# Side-chain replacements in a minibinder against a relaxase domain protein

The target was a relaxase/mobilization nuclease domain-containing protein from Flavobacteriaceae.

Target sequence: MIGKGRSIANTGASIAYGWNKEKDAEIIHSQYLAGNDVGRITEEFKIIQDQNVRCHKNTLSFIISPTPGDGRNLTKEQLGELTQRFLKEMNLGNHQAIAFVHRDKAHTHVHAYVNRIGFDGKAYNDSFIGKRSQLAAENVAKEMGLTTVREV

Starting binder: SVEKLKKKRRKAKDYIFAILDKIDNAKKLPKNLLKAWYKLTKDALEEFKELNEILKELGASDDEKDEYNEEAIKEVKKELKKIKKMIEA

Predicted structure:
């Protein structure tokens, strides 16, 4: 399973991309959010982000990609569990987050958008976030009996 | 159009109760999340009230619908008072 992560500045546009109706995107995970559209979710992020005027790249964008074989067999509920475990592994279990699944022909991609700003107003440390995301994806794959990068 | 306004009213009401359900089902919430949801619930309630008045003026409501809308407003106001006490505790 491949995991990628980066910090970004454009919360609303990124969530709109993730909730892409043309790709039949489905919400597979939501935490500390109540919004039912991009605008309301963006506003919920912004209120918490406004506590930290110094952090510009205030949203985390993760892409979690099971192997095609695993992705075909994962239910919406299992993709939600996968996402929750990934966020816990990243120490983001107490941040606002929403995740979508995009399915094309052979590929399954989870797009997770996380508020980098915690409820205490502190920005999550994004040092080495790409390497940490890959390690988190491998650990979740092992926990769930999914295929790791080394087994491909 | 009347249909767009009815949809916007439904979305506002659904959002209010989605927030209230999240608060009601949670054992413990971060105080700053509770404050954010309190503000957003108040804002959505004002939107709901405004849309009710607009739709009434357009003749797109009846006495039964108006009564249900007023009961929903009363319930939300009661829940907002509970949330304010949780914030101040």

Every structure and outcome here was computed, and binding was never measured.

## Design 1: A12->Y/Y15->L/A18->W

The starting binder served as the first template, the best design so far. In its helix 1, Y15 lay against target A34, G35, R40 and E44 and hydrogen-bonded to E44, while A12 and A18 grazed target R40 and A34, respectively. The design scored far below the template and could not be placed reliably on the target. Losing the ring or crowding its surroundings may have been responsible.

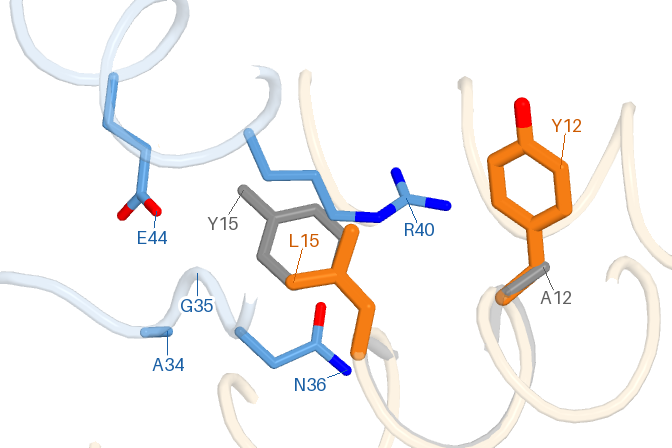
Y15->L and A12->Y overlaid on the template's pose, with old side chains gray, new ones orange and target A34, G35, N36, R40 and E44 blue. Here and below, any dashes link polar atoms that lie close in one sampled model; a bond that most other predictions lack is treated as absent in the text.

## Design 2: Y15->W/L33->Q/L40->H

Binder Y15 was replaced along with two helix 2 leucines: L33, which touched target Y32 and F119, and L40, which touched target E43, E44 and I47. The predicted effect was strongly negative. No dependable binding mode emerged, possibly because polar side chains suited the leucines' hydrophobic contacts poorly.

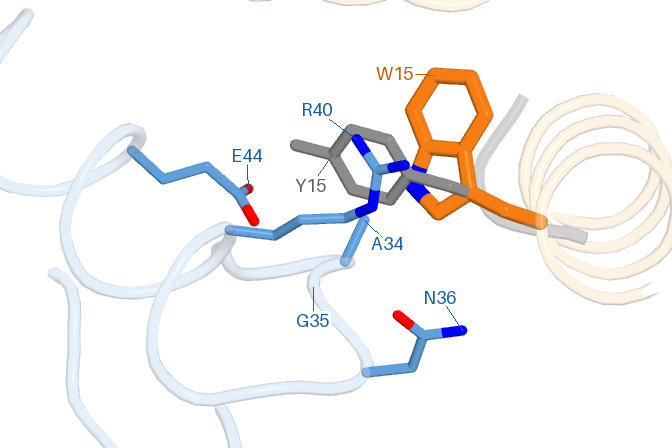
Y15->W overlaid on the template's pose, beside target A34, G35, N36, R40 and E44.

## Design 3: K22->M/P30->M/A36->K

Binder K22 in helix 1 rested on target L33 and A34, loop residue P30 on target F119, and A36 in helix 2 on target I47. Replacing all three was predicted to diminish binding sharply. The binder's placement became uncertain. Lysine may have been too long for position 36, or the loop may have needed proline's rigidity.

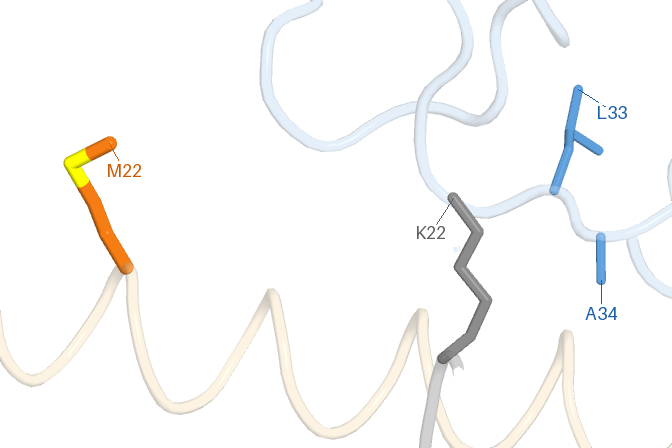
K22->M overlaid on the template's pose, beside target L33 and A34.

## Design 4: Y15->Q/P30->G/W37->T

Besides binder Y15 and P30, this design changed W37 in helix 2, which covered target Y32, L33 and A34 and hydrogen-bonded to E44. It scored far below the template, with no trustworthy arrangement of the chains. Removing two large rings probably stripped away much of the packing surface.

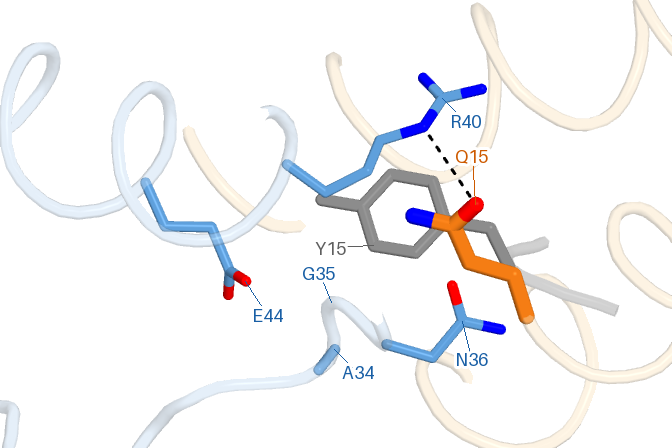
Y15->Q with target A34, G35, N36, R40 and E44.

## Design 5: Y15->H/L33->V/W37->V

Together, binder Y15, L33 and W37 covered the target loop from Y32 to G35, and both rings hydrogen-bonded to target E44. The predicted effect of replacing them was large and negative. The complex was too uncertain to interpret, although the smaller side chains may have fallen short of that loop.

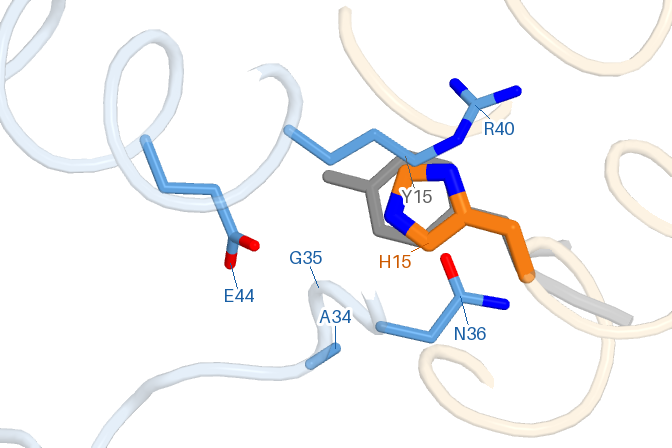
Y15->H overlaid on the template's pose, near target A34, G35, N36, R40 and E44.

## Design 6: Y15->K/P30->L/L40->R

Binder Y15 and L40, both touching target E44, became positively charged, while P30, on target F119, became leucine. These replacements were predicted to diminish binding greatly and left no reliable pose. Charges complementary to the target's glutamates apparently could not make up for the original packing.

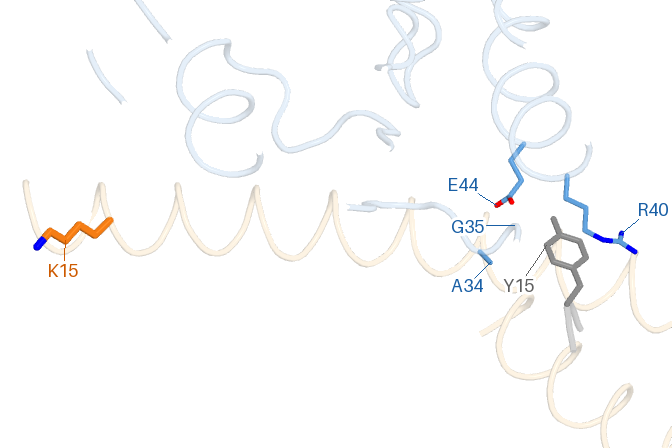
Y15->K overlaid on the template's pose, near target A34, G35, R40 and E44.

## Design 7: Y15->F/F17->L/N32->G

Binder Y15 lost the hydroxyl that bonded to target E44. F17 in helix 1 had no lasting target contact, and N32 in helix 2 had hydrogen-bonded to target Q51 and the backbone of F119. The design scored above the template and took its place.

F15 kept the tyrosine's packing, L17 stayed off the target, and G32 only brushed target I48 and F119. New contacts joined binder A18 to target A34, binder A36 to target I48, and binder K39 to target I47. Closer packing may have outweighed the lost hydrogen bonds, though no single replacement could be credited.

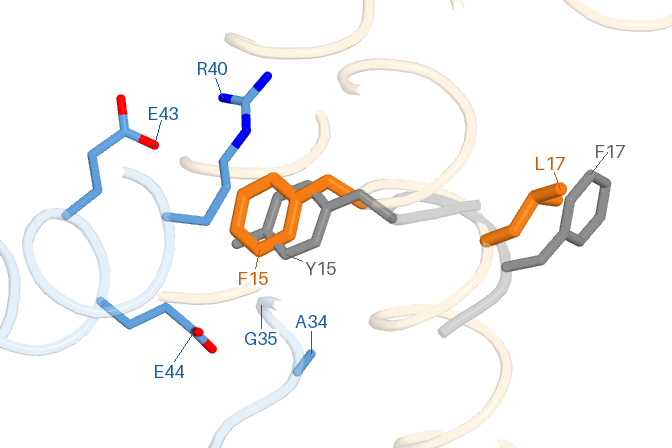
Y15->F and F17->L with target A34, G35, R40, E43 and E44.

## Design 8: F15->K/I19->Y/E47->Q

In the new template, F15 lay on target A34, G35, R40 and E44, I19 in helix 1 touched target A34, and E47 in helix 2 formed a salt bridge with target R40. The predicted effect was strongly negative.

K15 touched target R40 and paired with E43, and Y19 reached target A34 and E44. However, Q47 made no stable contact, and binder A18 left target A34. The new ion pair probably did not repay the loss of the ring and the original bridge.

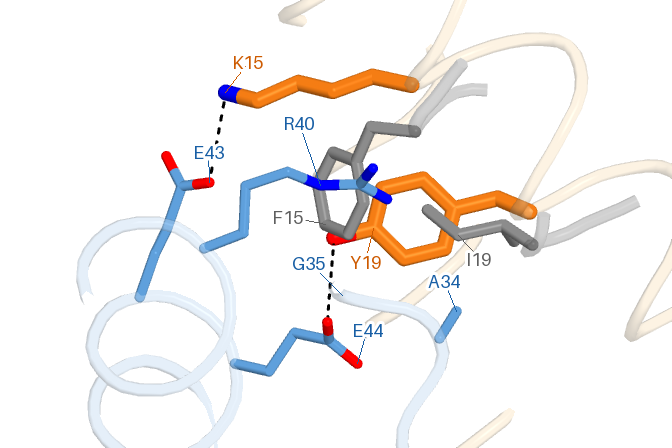
F15->K and I19->Y with target A34, G35, R40, E43 and E44.

## Design 9: F15->Y/K22->P/W37->Y

Tyrosine returned to binder position 15. Proline replaced K22, now only grazing target L33 and A34, and tyrosine replaced W37, which spanned target Y32 to A34. This design scored far below the template.

Y15 regained its hydrogen bond to target E44, but Y37 made none and merely skimmed target Y32 and L33. P22 had no lasting contact, and the packing recently gained by binder A36 and K39 disappeared. Proline may have distorted helix 1, and tyrosine seemed a poor substitute for the broader indole.

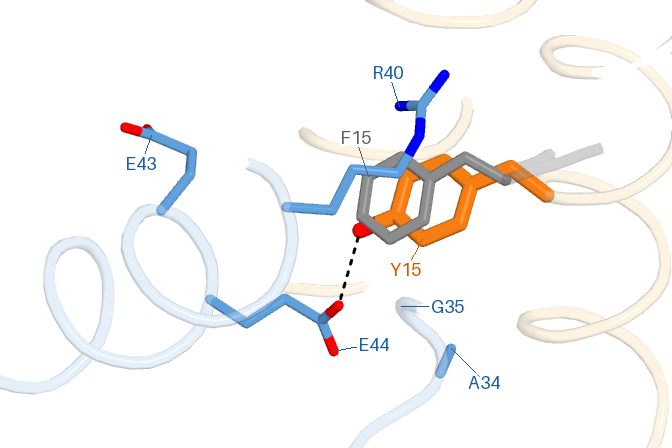
F15->Y with target A34, G35, R40, E43 and E44.

## Design 10: L33->V/A36->M/K39->E

Along binder helix 2, L33 touched target Y32 and F119, A36 touched target I47 and I48, and K39 touched target I47. Their replacement was predicted to diminish binding.

V33 kept the same partners, and M36 added target E44 and F119. E39 scarcely reached target I47, and binder P30 lost target F119. Despite its extra contacts, methionine may have wedged neighbouring residues away.

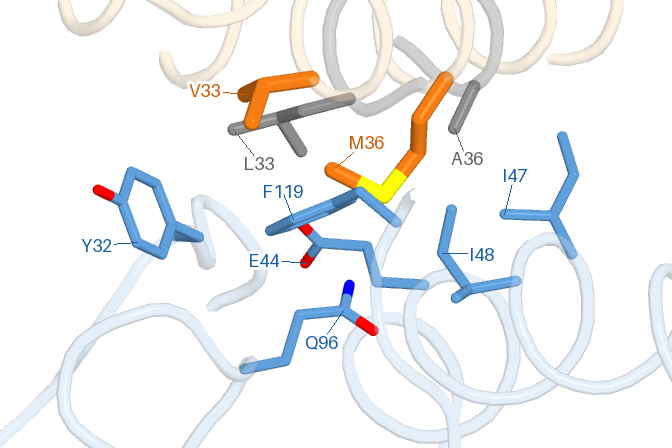
A36->M and L33->V with target Y32, E44, I47, I48, Q96 and F119.

## Design 11: F15->Y/G32->S/E47->D

This design restored the hydroxyl at binder position 15, enlarged G32 beside target I48 and F119, and shortened E47, the partner of target R40. It scored about level with the template, which was kept.

Y15 hydrogen-bonded to target E44, and S32 to the backbone of target F119. D47 lost the salt bridge, and the packing gained in design 7 vanished. These gains and losses may have cancelled.

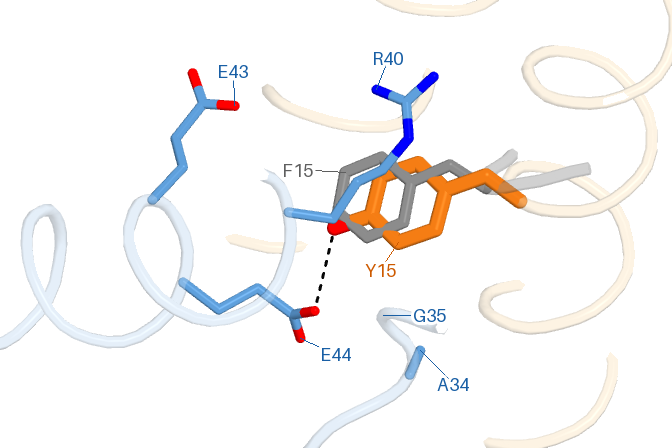
F15->Y beside target A34, G35, R40, E43 and E44.

## Design 12: F15->I/L33->F/L40->M

Three binder residues were exchanged for other hydrophobic ones: F15 by target A34 and G35, L33 on target Y32 and F119, and L40 on target E44 and I47. The predicted effect was severely negative, and the binder found no convincing position. Shape, as well as hydrophobicity, seemed to matter at one or more of these sites.

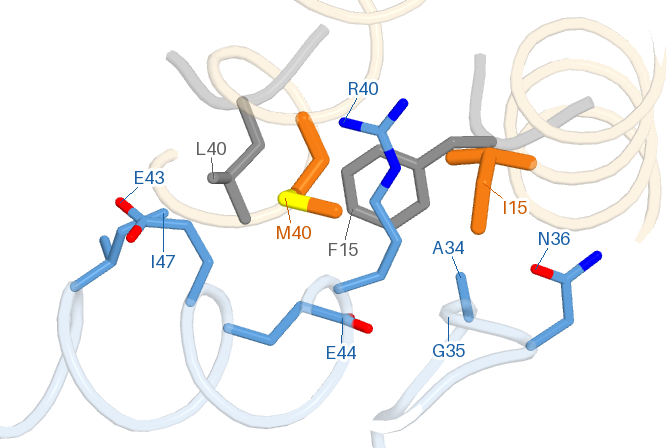
F15->I and L40->M with target A34, G35, N36, R40, E43, E44 and I47.

## Design 13: A36->G/D43->R/A72->V

Binder A36 sat against target I47 and I48, whereas D43 in helix 2 and A72 in helix 3 had no stable target contact. The combination was predicted to boost binding and became the template.

R43 formed a salt bridge with target E43, G36 touched the two isoleucines only lightly, and V72 remained off the interface. Reversing a negative charge near a target glutamate was a plausible cause, but that replacement was not tested alone.

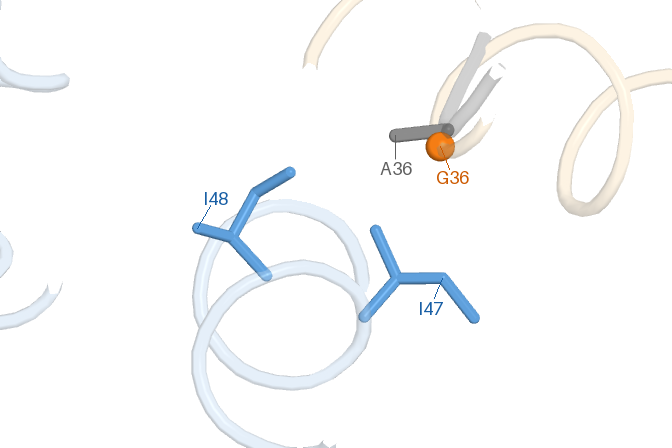
A36->G with target I47 and I48.

## Design 14: K22->M/L40->F/E47->H

In this template, K22 touched target A34, L40 lay across target E43, E44 and I47, and E47 paired with target R40. The design scored far below the template, and its placement was unreliable. Phenylalanine may have crowded the target helix, while histidine removed the charge needed for the salt bridge.

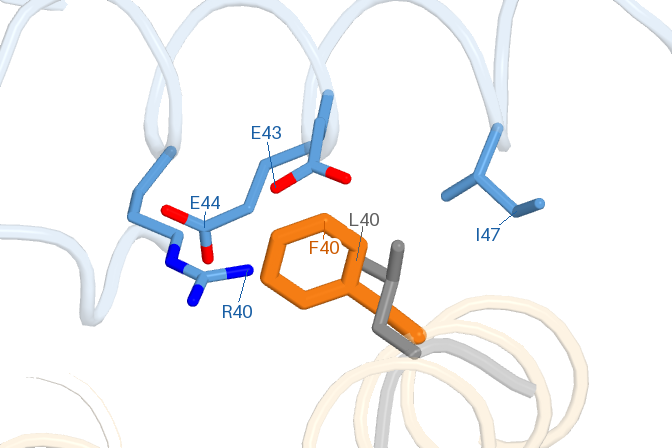
L40->F overlaid on the template's pose, beside target R40, E43, E44 and I47.

## Design 15: F15->W/Y38->H/N69->Q

Binder F15 contacted target A34, G35, R40 and E44, while Y38 in helix 2 and N69 in helix 3 had no persistent target partners. The predicted effect was roughly neutral, and the template stayed.

W15 lay along target R40, E43 and E44 and hydrogen-bonded to E44, giving up A34 and G35. Binder W37 also lost target A34, and binder R43 lost its salt bridge. The larger ring's new interactions may have offset these losses.

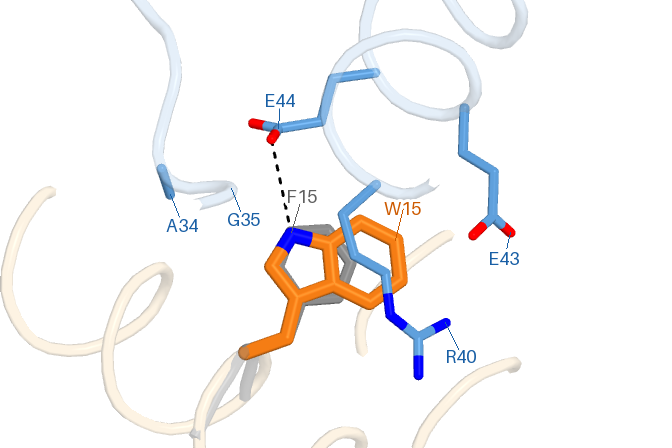
F15->W with target A34, G35, R40, E43 and E44.

## The final design: Y15->F/F17->L/N32->G/A36->G/D43->R/A72->V

Design 13, which carried forward the replacements of design 7, was the best overall. It scored far above the starting binder, with a confidently predicted interface.

Final sequence: SVEKLKKKRRKAKDFILAILDKIDNAKKLPKGLLKGWYKLTKRALEEFKELNEILKELGASDDEKDEYNEEVIKEVKKELKKIKKMIEA

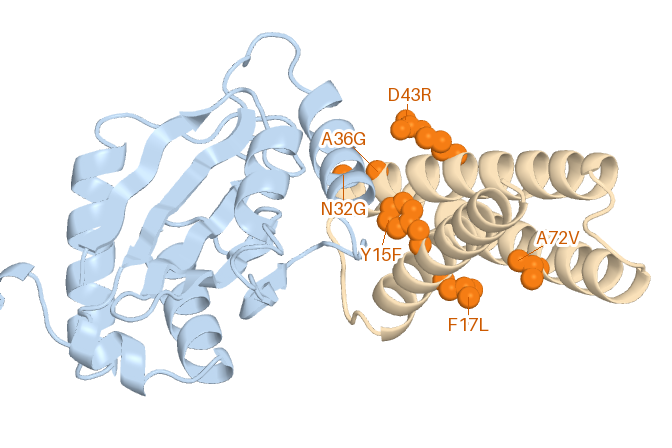
The final complex, with the target pale blue, the binder pale orange and side chains that differ from the start as orange spheres.

## What the predictions favored

Because replacements always came in groups, preferences at single positions remained inferences. The predictions favored a large aromatic ring at binder position 15, between the target's A34–G35 loop and its R40–E44 helix segment. The best design used phenylalanine, with tyrosine and tryptophan also tolerated. The core further comprised binder W37 on target Y32 to A34 with its hydrogen bond to E44, binder L33 on target Y32 and F119, and binder L40 on target E43, E44 and I47.

Around this core, binder A18, I19 and K22 gathered on target A34, binder P30 met target F119, and binder K39 met target I47. The predictions also favored small residues at binder positions 32 and 36, and complementary charges: binder R43 for target E43, and binder E47 for target R40.

The changes to avoid, judging by the designs that scored lower, were aliphatic, charged or smaller polar residues at binder position 15, shrinking W37, replacing either core leucine or P30, adding bulk at 36, and putting proline in helix 1.